Side-chain swaps in a nanobody against a peptidoglycan binding-like domain

The target is a peptidoglycan binding-like domain-containing protein from Streptomycetaceae. The site is a helical stretch near the end of the chain, together with neighbouring loops.

Target sequence: MTKQPPATVTTTRVAPPENPVPRGPANSCNYTSSRPTIRRGSSGAAVQQAQCYLNLSMTGVSMPEDGDFGPVTEAATRRFQRCAGITVDGLIGPQTWSYLIYWADSSTYLC

Starting nanobody: EVQLVESGGGVVQPGGSLRLSCVASRITDDNGIHAWYRQTPGNQRDWLATIFIDGITRYADSVKGRFTVSRDNAKNTVYLQMNSLRPEDTALYYCRDLLYQYWGQGTLVTVSS

Structure prediction before any mutation:
């Protein structure tokens, strides 16, 4: 599935307020700037942030960004790690955060 | 808090080369994932290259084969080697820390005869 285009459009223009977070290269998930190590059982804004990045990075992933790092979030994390060729441990630490940010901003899906 | 400082920009003829530097003013303990972007007036910043914590690099198609990103962890410095420069490479070049989402102030590259 192709990524949605950047916020409508947008151009010489500043992205309009009607599209609060553009997807694709200009897109950023806006729950928190914090990057703690999170894992199965973690909760909060950092988990929402990771869920947002996971949803943007891979086809067929569309989980609620509910801030609860449960089995679905762990499975998505492991899939992301496997596709990215990094340590597959289901933990989101500095390595996984950096790859998530890269792929969430990308115009192509990781896998 | 991290500050990033780009340098090495200047005026160069088409076909020429420049090496940009991005120095982090604060040591981070275990990650060095950085990217280079460029921007022309009235346009969004365009992604050019990323160097990941494990040394893997990726490039935009427009610069692949001409630009090389590298890192010297001992100096907390990321480099962008730009070869075979073209007038369309004229832009303000930015370094970005992907983990903490910091941007540098930019360094200007002008490619003109």
């Amino acid at each position: 599935m192709t990524k949605q285009p950047p916020a409508t459009v947008t151009t010489t223009r500043v992205a309009p307020p009607e599209n609060p977070v553009p997807r694709g290269p200009a897109n950023s998930c806006n729950y928190t700037s914090s990057r703690p190590t999170i894992r199965r059982g973690s909760s909060g804004a950092a988990v929402q942030q990771a869920q947002c990045y996971l949803n943007l990075s891979m086809t067929g992933v569309s989980m609620p960004e509910d801030g609860d790092f449960g089995p679905v979030t762990e499975a998505a994390t492991r899939r992301f790690q496997r596709c990215a060729g990094i340590t597959v441990d289901g933990l989101i630490g500095p390595q996984t955060w950096s790859y998530l940010i890269y792929w969430a901003d990308s115009s192509t899906y990781l896998c | 808090e991290v500050q990033l400082v780009e340098s090495g920009g200047g005026v160069v003829q088409p076909g020429g080369s420049l090496r940009l530097s991005c120095v982090a003013s604060r040591i981070t303990d275990d990650n060095g994932i950085h990217a280079w972007y460029r921007q022309t007036p009235g346009n969004q910043r365009d992604w050019l290259a990323t160097i990941f914590i494990d040394g893997i690099t990726r490039y935009a198609d427009s610069v692949k084969g001409r630009f090389t990103v590298s890192r010297d962890n001992a100096k907390n410095t990321v480099y962008l080697q730009m070869n075979s420069l073209r007038p369309e490479d004229t832009a303000l070049y930015y370094c970005r820390d992907l983990l903490y989402q910091y941007w540098g102030q930019g360094t200007l590259v002008t490619v003109s005869s």

A structure prediction model supplies every structure and binding outcome here, and none is measured. Nanobody residues are numbered sequentially, not by an antibody scheme. Each round alters the best design so far, called the template.

The first swap is Leu99Met in CDR3. The starting nanobody has no reliable pose, so Leu99 has no assignable partners. The variant is predicted to perform better and becomes the template. Met99 rests against the target's Arg35 and Ile101, and its backbone hydrogen-bonds to Arg35. An unbranched, flexible side chain may fit here more easily.

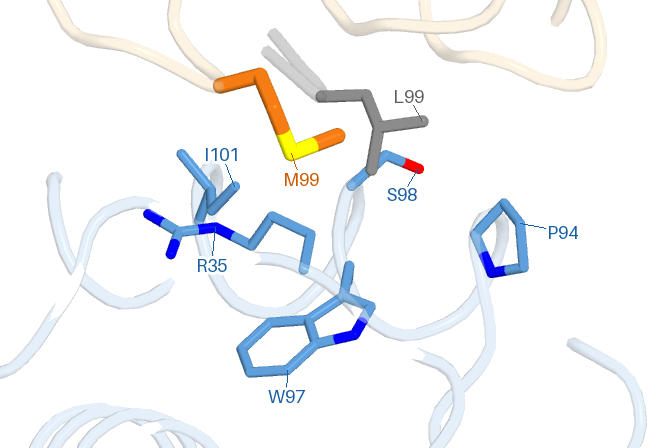
Leu99Met near the target's Arg35 and Ile101, with the old side chain gray, the new one orange and target residues blue. These views use one predicted model apiece and draw its polar contacts as dashes; a bond that most other predictions lack is treated as absent in the text.

Next come Ile33Asn in CDR1 and Ile53Asn in CDR2. Ile33 lies against the target's Ser98 and Tyr102, and Ile53 against its Pro94 and Ser98. After these swaps, predicted affinity is far lower. No dependable pose emerges, possibly because polar amides replace nonpolar packing at one or both positions.

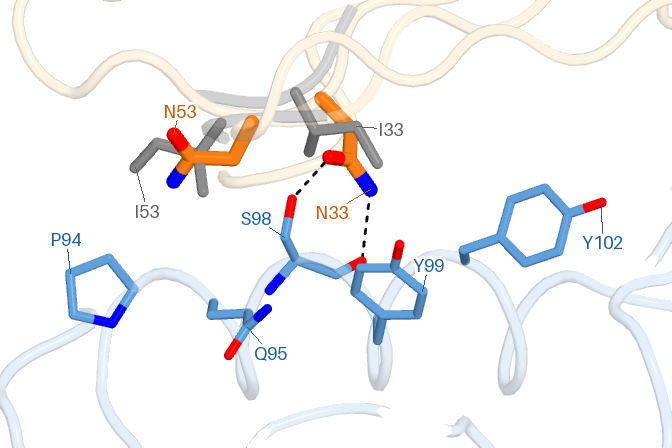
Ile33Asn and Ile53Asn by the target's Pro94, Ser98 and Tyr102.

Round three pairs Ile53Val with Arg58Lys in CDR2, where Arg58 leans on the target's Tyr102. In predicted binding, the pair leaves the nanobody on par with the template, which is kept. In a shifted pose, Val53 retains the isoleucine's partners and adds Gln95, while Lys58 still meets Tyr102. Both swaps preserve side-chain character, which probably explains the tolerance.

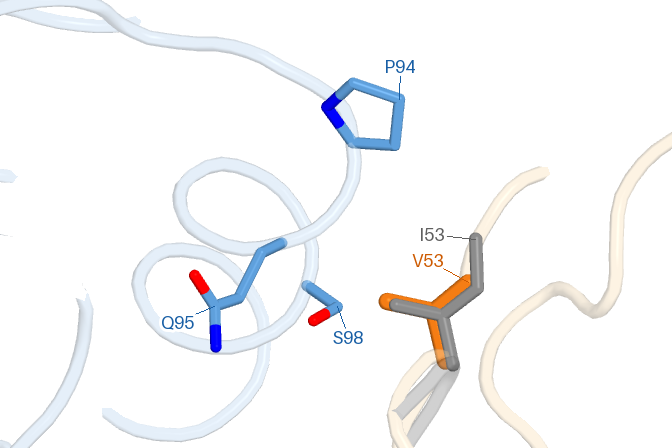
Ile53Val by the target's Pro94, Gln95 and Ser98, with the old binder laid onto the new pose.

Round four combines Ile33Leu with Leu98Met in CDR3. Ile33 contacts the target's Ser98 and Tyr102, while Leu98 only grazes its Ile101 and Asp105. The variant is predicted to outperform the template, and both swaps carry forward. The pose moves, Leu33 adds Ile101, and Met98 settles against Ile101 and Asp105, though Met99 loses Ile101 in this model. Closer packing along the helix may be responsible, but neither swap can be credited alone.

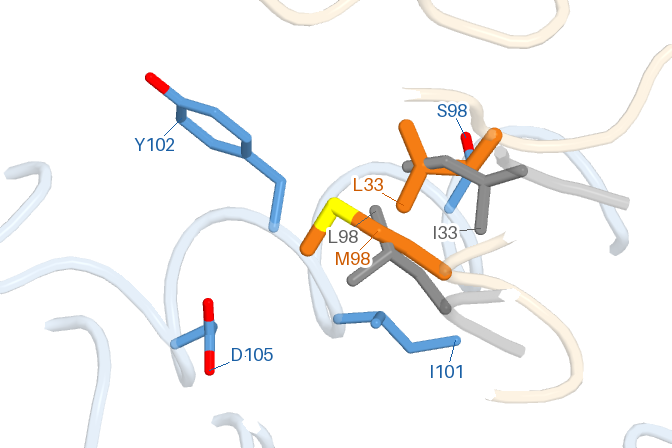
Ile33Leu and Leu98Met by the target's Ser98, Ile101, Tyr102 and Asp105.

Round five brings Asn31Leu in CDR1 and Ile56Gly in CDR2. Asn31 has no lasting contact, and Ile56 just brushes the target's Tyr99. Computed affinity is higher, so this becomes the template. With the pose adjusted, Leu31 reaches the target's Arg35 and Pro94, Gly56 remains marginal, and Met99 gives up a contact with Ser98. Leucine plausibly suits the proline ring and the arginine's hydrocarbon stem, although the glycine may also contribute.

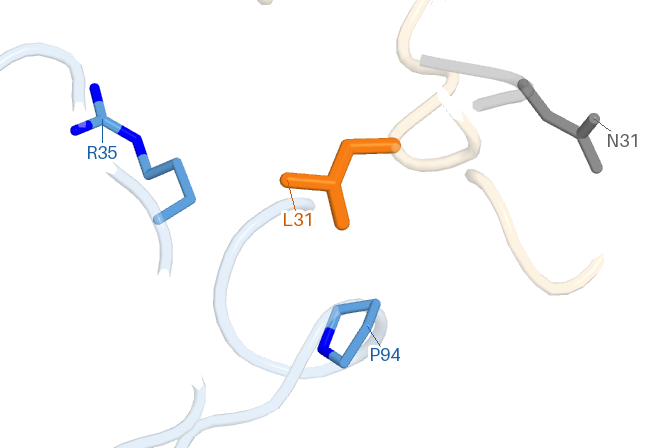
Asn31Leu by the target's Arg35 and Pro94, with the old binder laid onto the new pose.

Gln101Leu then alters a CDR3 residue with no steady partner. The swap is expected to make the nanobody an inferior binder, and the template stays. Leu101 finds the target's Gly24 and Pro25, but the pose shifts and the salt bridge from the nanobody's Arg96 to the target's Asp105 disappears. That charge pair is probably worth more than the added packing.

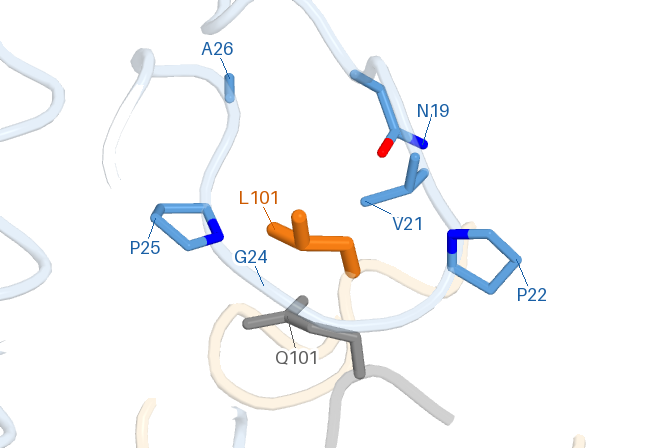
Gln101Leu near the target's Gly24 and Pro25.

Round seven makes Phe52Leu and Asp54His in CDR2. Phe52 sits against the target's Ser98, Tyr99 and Tyr102, while Asp54 touches and hydrogen-bonds to its Gln95 and Tyr99. The variant performs far worse in the prediction and cannot be placed with confidence. Losing the ring, the hydrogen-bonding carboxylate or both could account for this.

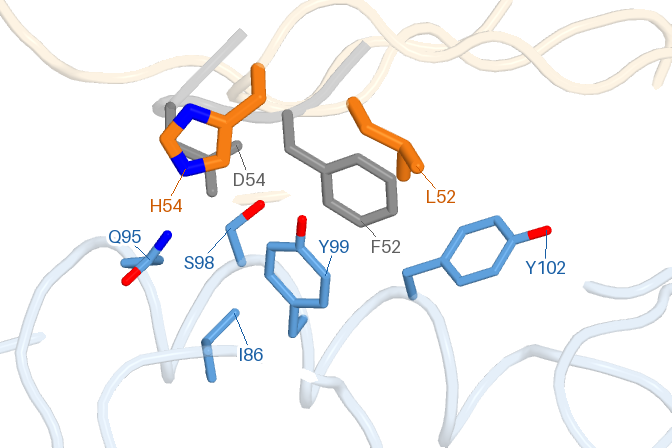
Phe52Leu and Asp54His by the target's Gln95, Ser98, Tyr99 and Tyr102.

Round eight joins Met99Leu to Gln101Leu. In the template, Met99 lies on the target's Arg35 and Ile101, and Gln101 has no regular partner. Modelled affinity is lower. In the displaced pose, Leu99 only skims the methionine's partners, Leu101 holds no contact, and the Arg96 salt bridge is again missing. Either loss could matter.

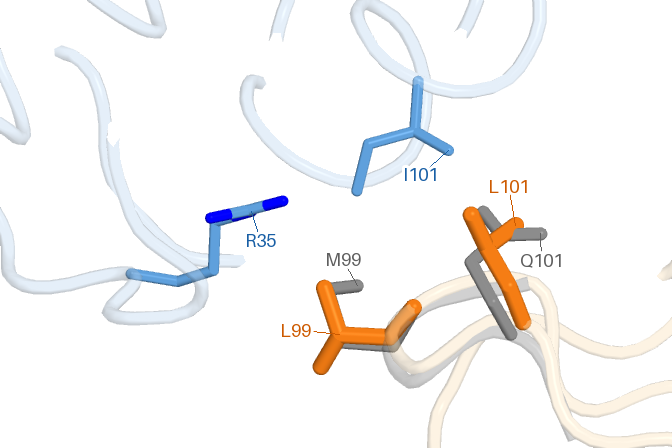
Met99Leu and Gln101Leu with the target's Arg35 and Ile101, the old binder laid onto the new pose.

In round nine, Met99Leu accompanies Asp29Phe, at a CDR1 position that does not engage the target. The pair is predicted to make binding inferior to the template's. The pose shifts, Phe29 finds no partner, and Leu99 keeps the target's Arg35 but misses Ile101. This fits a preference for methionine, though Phe29 may share the cost.

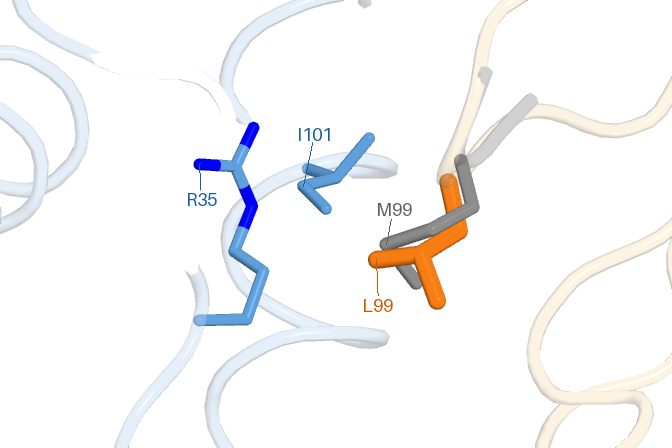
Met99Leu by the target's Arg35 and Ile101.

Round ten couples Thr28Pro in CDR1 with Gln101Leu. Neither original residue touches the target consistently. The variant is computed to perform worse. Pro28 stays out of contact and Leu101 meets the target's Pro25 in a shifted pose. Every Leu101 variant so far loses the Arg96 salt bridge, suggesting that an uninvolved residue can still influence how CDR3 sits.

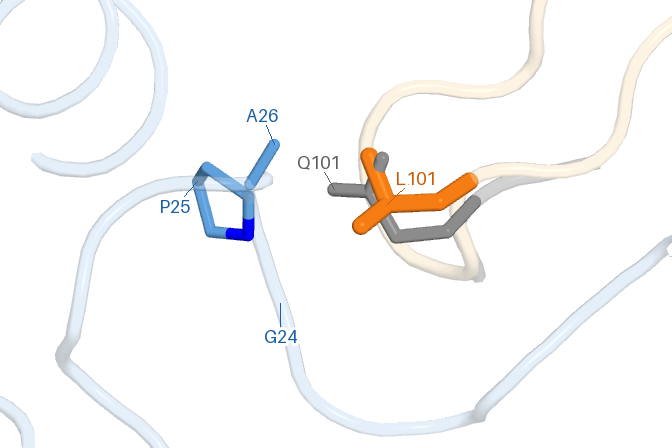
Gln101Leu near the target's Gly24, Pro25 and Ala26, with the old binder laid onto the new pose.

Phe52Thr and Met98Asn follow. Phe52 covers the target's Ser98, Tyr99 and Tyr102, and Met98 adjoins its Asp105. Predicted affinity is much lower, and no convincing pose forms. Both replacements are smaller and more polar, so lost packing is a likely cause.

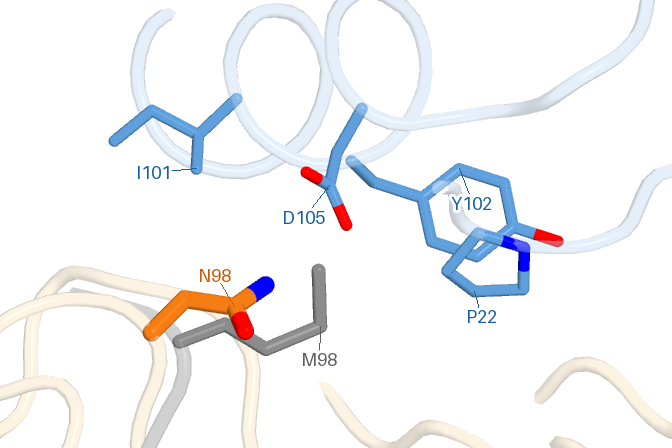
Met98Asn near the target's Ile101 and Asp105, with the variant laid onto the template's pose.

Round twelve tries Phe52Ile with Met99Phe, changing the residue beside the target's Tyr99 and Tyr102 and the one on its Arg35 and Ile101. The nanobody is expected to be a far inferior binder. Its placement is unreliable, so contacts cannot show whether the ring removed or the ring added matters more.

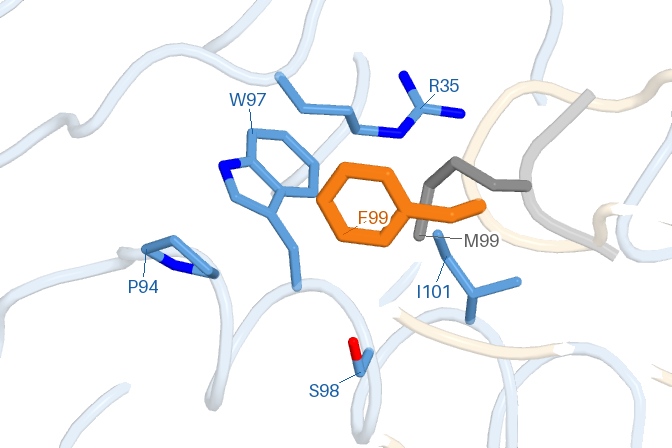
Met99Phe near the target's Arg35, Trp97 and Ile101.

Round thirteen makes Leu31Phe and Phe52His. Leu31 contacts the target's Arg35 and Pro94, and Phe52 its Ser98 and the adjacent tyrosines. The variant is predicted to perform worse than the template. It adopts a different pose, in which Phe31 trades Arg35 for Gln95, while His52 keeps the phenylalanine's partners and hydrogen-bonds to Ser98. Retaining a flat ring may be why this loss is milder than in other rounds altering Phe52.

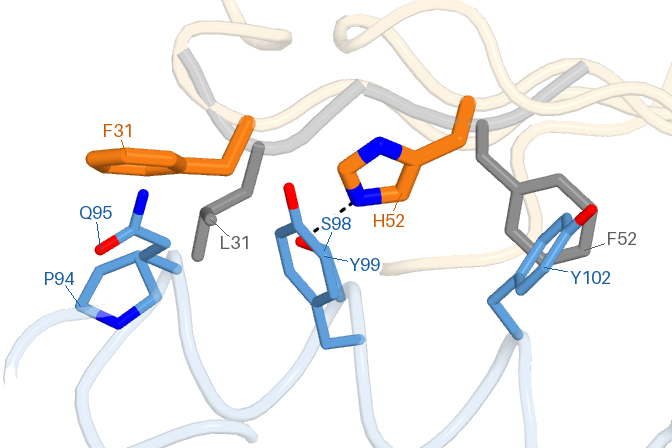
Leu31Phe and Phe52His by the target's Pro94, Gln95, Ser98 and Tyr102, with the old binder laid onto the new pose.

Round fourteen introduces Phe52Ser and Arg96Tyr, replacing the ring against the target's tyrosines and the CDR3 charge paired with its Asp105. Computed affinity is far lower, with no trustworthy pose. Serine is presumably too small to fill the space, and neutral tyrosine cannot form a salt bridge.

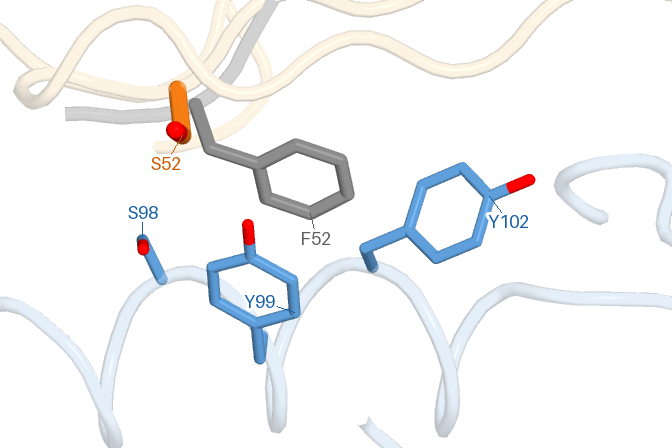
Phe52Ser by the target's Ser98, Tyr99 and Tyr102, with the variant laid onto the template's pose.

Round fifteen tests Phe52Ile alone, at the contact with the target's Ser98, Tyr99 and Tyr102. The swap makes predicted binding far inferior. Ile52 keeps the tyrosines but loses Ser98, and as the pose shifts, the nanobody's Trp47 leaves Tyr102 and its Arg58 leaves Trp103. Contacts gained by Leu33, Ile53 and the Met99 backbone do not compensate. This isolated swap suggests that the ring's shape matters beyond its hydrophobicity.

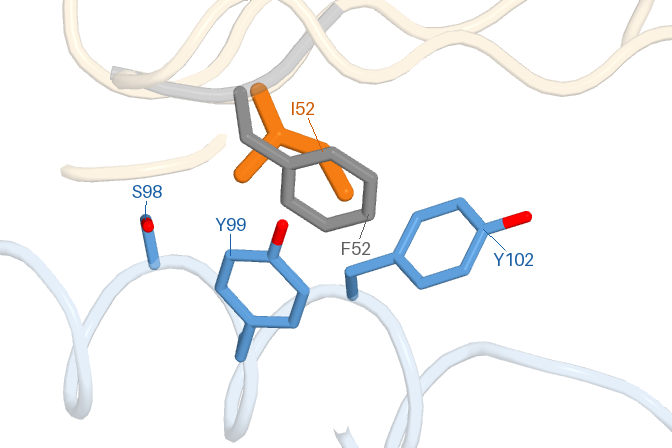
Phe52Ile by the target's Ser98, Tyr99 and Tyr102.

Round sixteen combines Phe52Glu with Arg96Asn, again changing the partners of the target's tyrosines and Asp105. The variant is modelled to perform far worse and lacks a credible pose. Glutamate likely suits the aromatic patch poorly, and asparagine offers no positive charge to the aspartate.

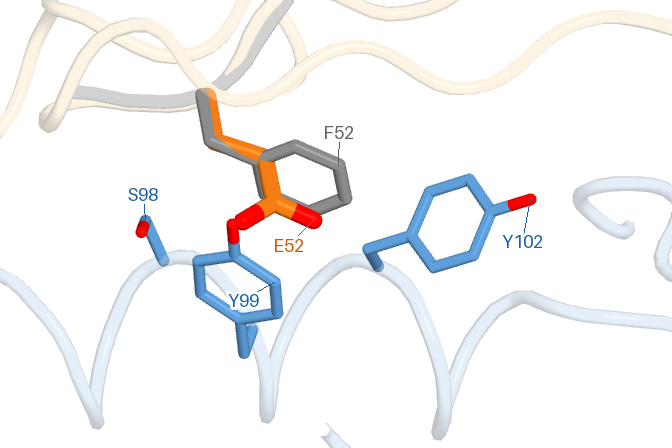
Phe52Glu by the target's Ser98, Tyr99 and Tyr102, with the variant laid onto the template's pose.

The best design overall is the template from round five, carrying Asn31Leu, Ile33Leu, Ile56Gly, Leu98Met and Leu99Met. It is predicted to bind far better than the start, with moderate confidence in its interface.

Final nanobody: EVQLVESGGGVVQPGGSLRLSCVASRITDDLGLHAWYRQTPGNQRDWLATIFIDGGTRYADSVKGRFTVSRDNAKNTVYLQMNSLRPEDTALYYCRDMMYQYWGQGTLVTVSS

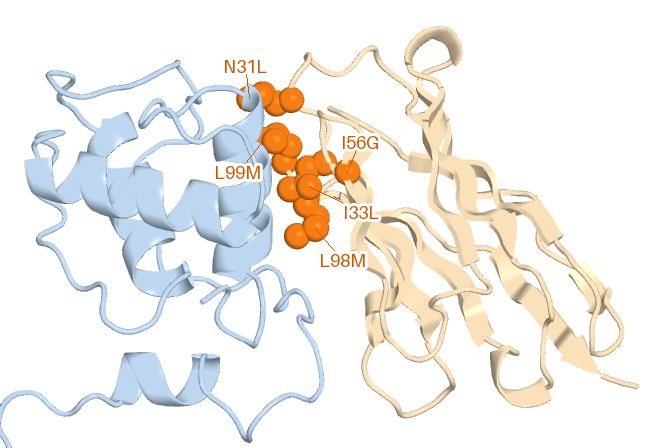
The final complex, target pale blue and nanobody pale orange, with side chains that differ from the start as orange spheres.

Against this target, the predictions favor an aromatic ring at nanobody position 52, with phenylalanine the best tried, facing the target's Ser98, Tyr99 and Tyr102. The nanobody's Trp47, Thr50 and Arg58 also gather around Tyr102. Along the target's helical face from Pro94 to Asp105, the models favor aliphatic side chains, with leucine at nanobody positions 31 and 33, isoleucine or valine at 53, and methionine at 98 and 99. Of these, only Met99 is supported by a swap made alone.

The predictions also favor keeping the nanobody's Asp54, hydrogen-bonded to the target's Gln95 and Tyr99, and its Arg96, paired with Asp105, though neither is tested separately. They disfavor removing the ring at 52, putting small polar residues at the packing positions, and placing leucine at 101, where new loop contacts come with the loss of the salt bridge.